Engineer: What surface does this nanobody cover on its target, a BLUF domain-containing protein from a Planctomycetota bacterium?

The target is: MIYQMTYVSKVADGVTLSDCKAIAAHSEKNNARDGVTGCLMLCDGWFLQVLEGAIGAVNRIYERIIKDPRHRYPTILGAGYQMQRNFPVWQMRLVHVRDIEAIAAVIRRYHASSAFDPISLTSESCISLLNDPMALEDSNRKGP

The starting binder is: EVQLVESGGGLVQAGGSLRLSCVASGIDADLDYAAWYRQPPGNERDWVATIVDGKTYYADSVKGRFTVSRDNAKNTLYLQMNSLEPEDTATYYCWDYDRDIWGQGTLVTVSS

Folding the sequences together gives this model.
Amino acid sequence: MIYQMTYVSKVADGVTLSDCKAIAAHSEKNNARDGVTGCLMLCDGWFLQVLEGAIGAVNRIYERIIKDPRHRYPTILGAGYQMQRNFPVWQMRLVHVRDIEAIAAVIRRYHASSAFDPISLTSESCISLLNDPMALEDSNRKGP
Amino acid sequence: EVQLVESGGGLVQAGGSLRLSCVASGIDADLDYAAWYRQPPGNERDWVATIVDGKTYYADSVKGRFTVSRDNAKNTLYLQMNSLEPEDTATYYCWDYDRDIWGQGTLVTVSS
């Protein structure tokens, strides 16, 4: 059994993509040390993140995450045991959704309105969004 | 293995200044992502300032009065505290984010 926690937060003013890459790099280093895997998505001024591992490790990492001044209002969407990891090969996968309109259909699958509202996501829908092929394609796209 | 040691605390009158130091020691000691917290008597630790990836962030209560900085060659984090007020009285702690370790604290007392 693997403990999984999903949370969302609002990206703080002035935080750049370079800052987000640095956040992911720090997460990779710390997660590798603690046997934690996960994914961090940057989308529409929000962070969406999943952490997977031993319950103590995940909770200790979250305690540090909420102290990071580069985001505000961290909100846990769900936490619990899973049969297996969703991101087993990633200490921290970074997914950057550049064009929210390009995934509007995927976003509408989980929301009553057309507006992106990660606070209303369930843990399950957050995981599905983090694994979405269109978000991954957009994140991997070269150029502006 | 990595240890943090704060110093520079003491008794100072309101309006005065102090400079706190936090030295990181040990193999591969660095302070790439580090912060100052303070614990007023009888209260919980409050965030003061963070330095990460060359950028600095401050709690509203200390903006314009406190400056966090780092000397990479010495693995030392600094907190310059100016225009001190009695409300700044606390034990000040250095925190290393990546290692999740704290120093022992240094007491700052600001008298009126």

Analyst: It covers a charged helical surface, including target D19, H26, R64 and K67, and the loop bearing D68, P69 and R70. Numbering is sequential along each chain, not by antibody convention. All structures and binding outcomes here are computed, not measured.

Engineer: The first trial is Y97R in CDR3. Binder Y97 rests against target R64 and hydrogen-bonds to it through the backbone. What happens?

Analyst: It underperforms the start in silico by a wide margin. No reliable pose emerges, perhaps because a positive charge replaces a ring beside a target arginine.

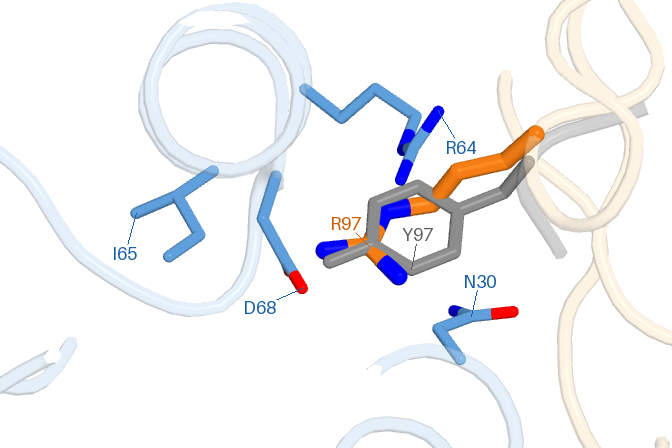
Y97R near target N30, R64, I65 and D68, with the old side chain gray, the new one orange and target residues blue. These views use one predicted model apiece and draw its polar contacts as dashes; the discussion ignores those that don't recur across predictions.

Engineer: In CDR2, binder V52 touches target R70. How does V52Y fare?

Analyst: It badly underperforms the start in silico, and the binder cannot be placed with confidence. Tyrosine's size or its hydroxyl may be responsible.

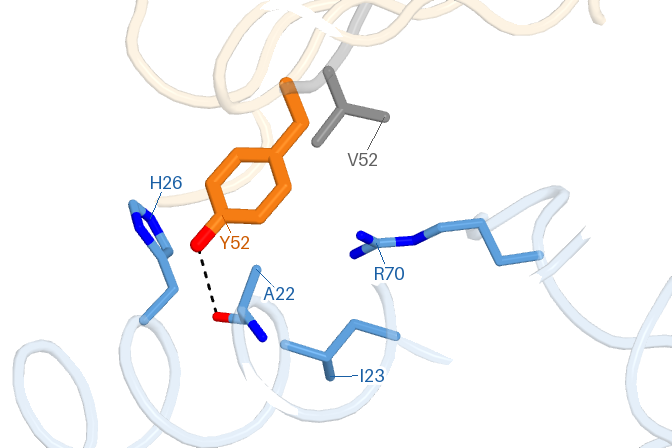
V52Y beside target A22, I23, H26 and R70.

Engineer: Binder D53 touches target A22 and forms a salt bridge with R70. What about D53V?

Analyst: In silico, it greatly underperforms the start. The pose is uncertain, but valine plausibly sacrifices a useful charge or strains the CDR2 turn.

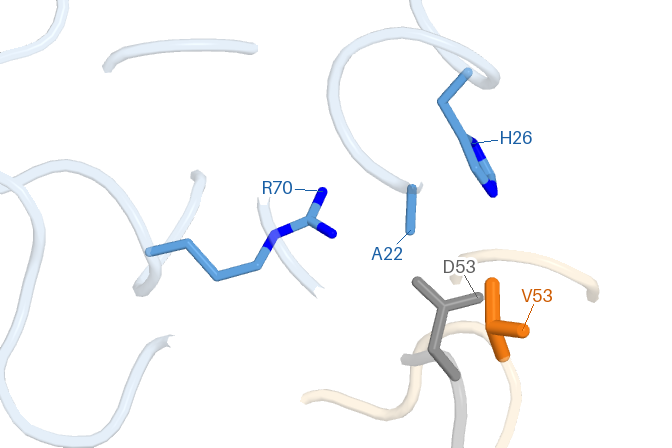
D53V with target A22, H26 and R70.

Engineer: And D98N? In CDR3, binder D98 hydrogen-bonds to target H26 and N30, pairs with K29, and bonds through its backbone to R33 and R64.

Analyst: That underperforms the start in silico. Only the bonds to target N30 and R33 survive, suggesting that this basic patch prefers an acid to a neutral amide.

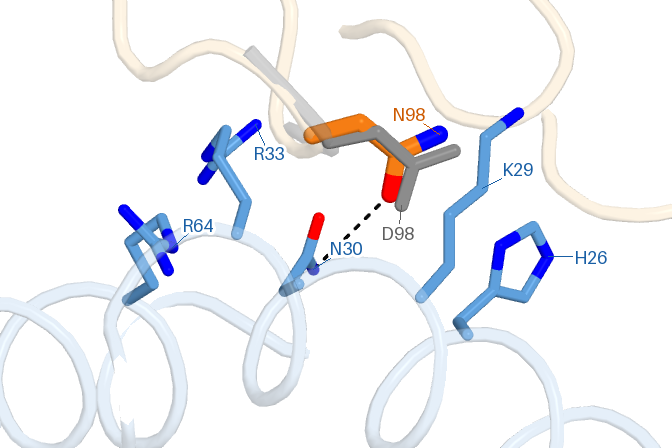
D98N among target H26, K29, N30, R33 and R64.

Engineer: Binder T50, in CDR2, lies against target P69. What does T50D do?

Analyst: The mutant heavily underperforms the start in silico and has no dependable pose. Burying a charge against proline's nonpolar ring is probably costly.

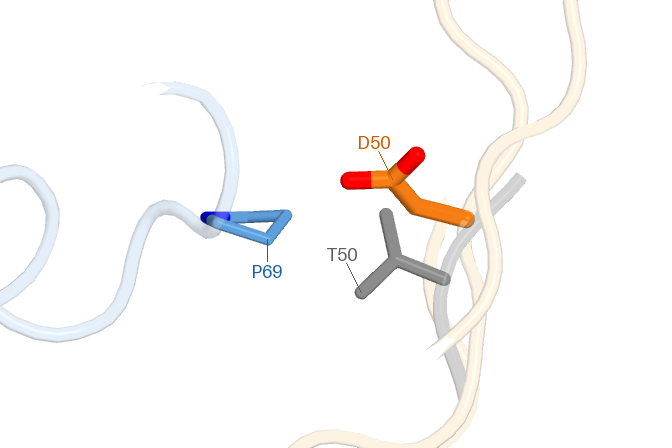
T50D next to target P69.

Engineer: How about V52F, replacing the binder valine that touches target R70?

Analyst: It outperforms the start in silico and becomes the best design so far. F52 spreads across target D68, P69 and R70. Elsewhere, binder Y97 reaches target H26, binder D100 comes near the like-charged target E63, binder Y33 loses target D68, and binder D53 loses its salt bridge. Broader loop packing seems to outweigh the costs. Since this ring fits, tyrosine's problem is probably its hydroxyl.

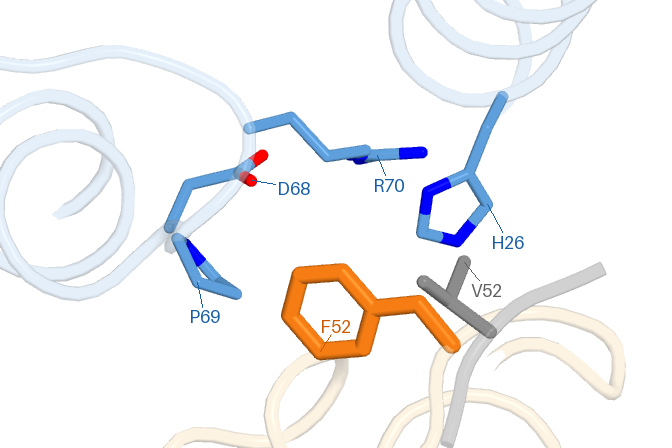
V52F with target H26, D68, P69 and R70.

Engineer: With F52 carried forward, what does T50N do to the binder's contact with target P69?

Analyst: It sharply underperforms the best design so far in silico. N50 still touches P69, so the contacts don't explain the drop. Both asparagine and aspartate lack threonine's methyl group, which may matter here.

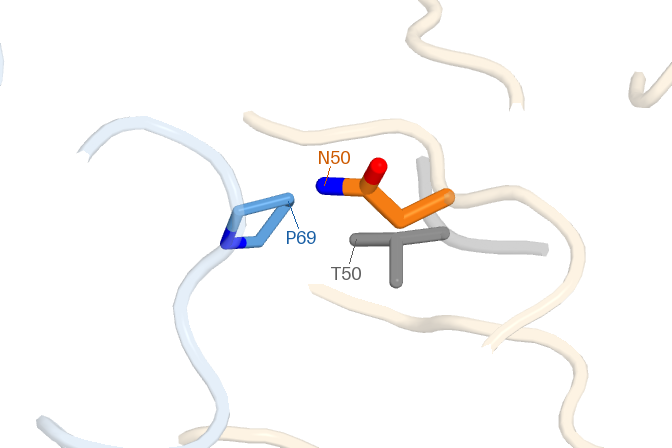
T50N beside target P69.

Engineer: In CDR3, binder D100 leans on target R64, close to E63. How does D100E compare?

Analyst: It underperforms the V52F design in silico. Yet E100 packs against target R60 and R64 and forms salt bridges with both. Binder Y37 gains target K67, while binder Y97 trades its packing on H26 and R64 for K67, also bonding to that residue's backbone. The salt bridges may not repay the cost of ordering and desolvating a longer acid.

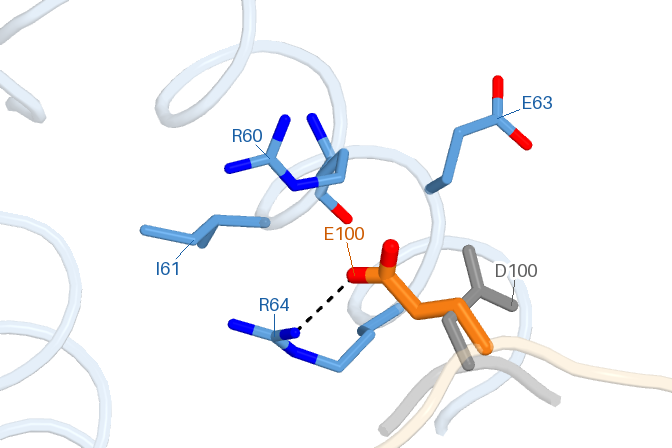
D100E near target R60, I61, E63 and R64.

Engineer: Binder Y97 currently lies against target H26 and R64, with its backbone bonded to R64. What about Y97F?

Analyst: In silico, it severely underperforms the best design so far, leaving no trustworthy pose. Only the hydroxyl is removed, so that group probably matters, although the parent's contacts don't show why.

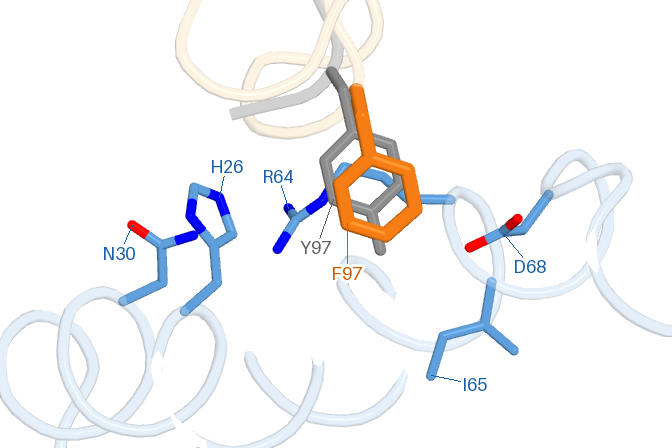
Y97F among target H26, N30, R64, I65 and D68.

Engineer: D100L replaces the binder acid that touches target R64 and sits near E63. What is the result?

Analyst: It outperforms the V52F design in silico, so the best design so far now carries both mutations. L100 nestles against target R60 and R64. Binder Y37 gains target K67, binder W95 gains target E63, and binder Y97 leaves target H26 and hydrogen-bonds to the K67 backbone. Leucine probably relieves charge repulsion while covering the hydrocarbon stems of the arginines.

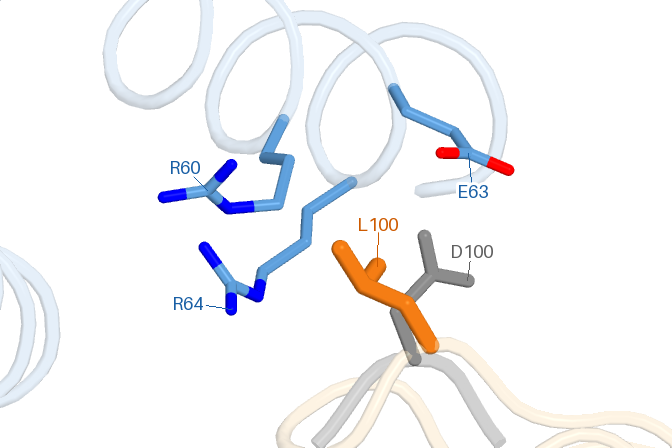
D100L with target R60, E63 and R64.

Engineer: Binder F52 covers target D68, P69 and R70. Does F52M change things?

Analyst: It roughly matches the best design so far in silico, and F52 stays. Methionine reaches the same residues, suggesting that nonpolar coverage matters more than aromaticity.

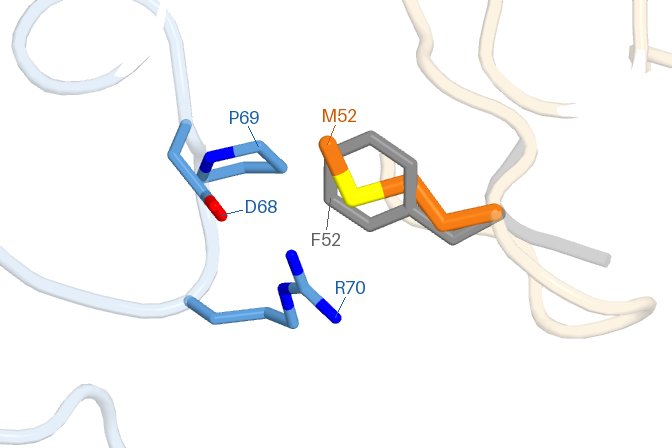
F52M beside target D68, P69 and R70.

Engineer: In CDR2, binder K55 forms a salt bridge with target D19. How does K55Y fare?

Analyst: By a large margin, it underperforms the best design so far in silico. Its placement is unresolved, but losing the charge pair is a likely cause.

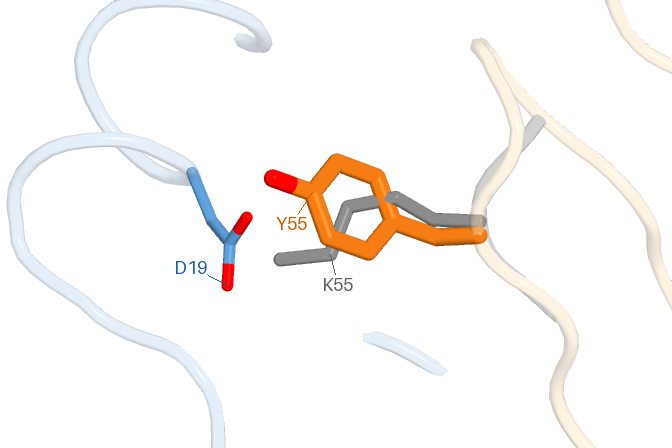
K55Y near target D19, with the variant laid onto the earlier design's pose.

Engineer: What about L100Y, where the binder's leucine rests on target R60 and R64?

Analyst: Tyrosine underperforms leucine in silico. It keeps both contacts and adds a hydrogen bond to target D34. However, binder Y97 and D98 lose their backbone bonds to target R64, with D98 gaining one to R33. The ring may push CDR3 out of position.

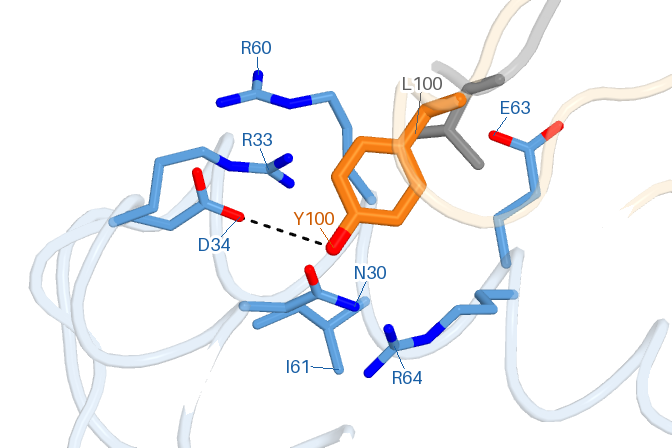
L100Y among target residues including R33, D34, R60 and R64.

Engineer: Binder Y57, in CDR2, touches target P69 and R70. What follows from Y57F?

Analyst: The mutation underperforms the best design so far in silico. F57 touches the same residues, so the contacts leave the hydroxyl's apparent value unexplained.

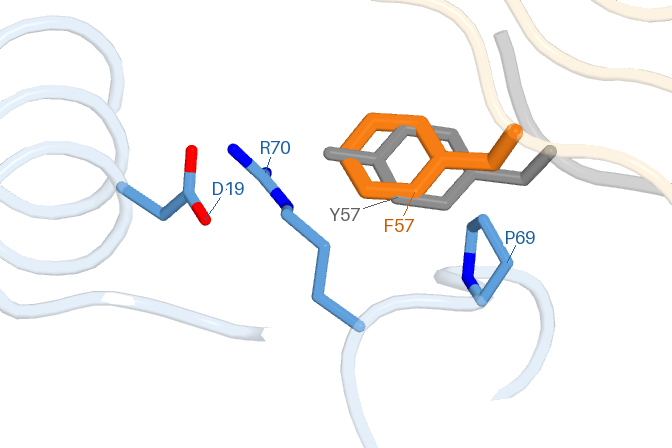
Y57F with target D19, P69 and R70.

Engineer: And L100F, again replacing the binder leucine against target R60 and R64?

Analyst: In silico, phenylalanine greatly underperforms leucine. It keeps those contacts and adds target I61, but binder D98 loses its backbone bond to target R64. As with tyrosine, a rigid ring may disturb the neighboring backbone.

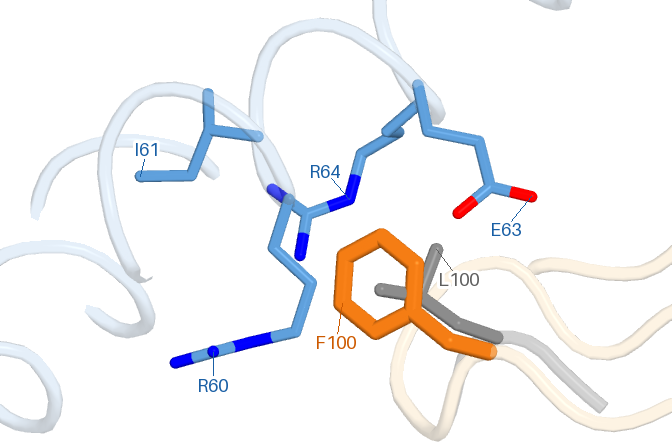
L100F near target R60, I61, E63 and R64.

Engineer: Which design is best overall?

Analyst: The one carrying V52F and D100L. It far outperforms the start in silico, with moderate confidence in its predicted interface.

Its sequence is: EVQLVESGGGLVQAGGSLRLSCVASGIDADLDYAAWYRQPPGNERDWVATIFDGKTYYADSVKGRFTVSRDNAKNTLYLQMNSLEPEDTATYYCWDYDRLIWGQGTLVTVSS

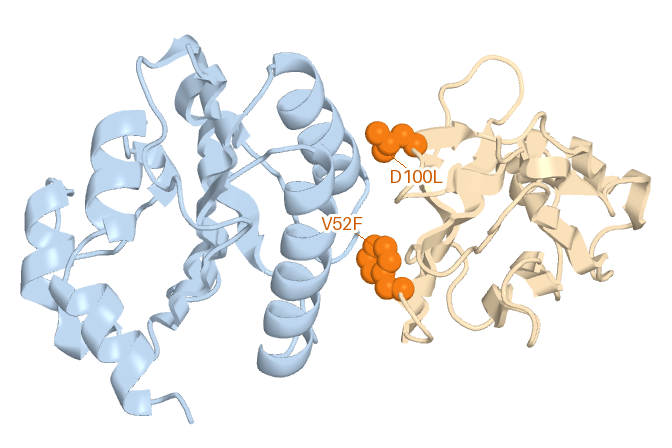
The whole final complex, with the target pale blue, the binder pale orange and the side chains changed by V52F and D100L as orange spheres.

Engineer: So what does this target want from a binder?

Analyst: The predictions favor well-fitted nonpolar packing alongside specific polar contacts. Binder W47, T50, F52 and Y57 cover the target loop around P69. Position 52 suits phenylalanine or methionine, while 50 favors threonine and 57 tyrosine.

On the helices, the predictions favor leucine at binder position 100, against target R60 and R64. Binder Y37, W95, Y97 and W102 surround target K67, and binder Y33 touches target H26, though of these aromatics only Y97 is varied. They also favor keeping binder K55 for target D19, binder D98 for target H26, and the CDR3 backbone bonds to target R64. Binder D53 is preferred to valine in the starting design, although it makes no final contact.

The changes they disfavor are aspartate or asparagine at 50, tyrosine at 52, acids or aromatic rings at 100, arginine at 97, loss of charge at 55 or 98, and loss of the hydroxyl at 57 or 97. On this surface, extra contacts alone do not ensure better predicted binding.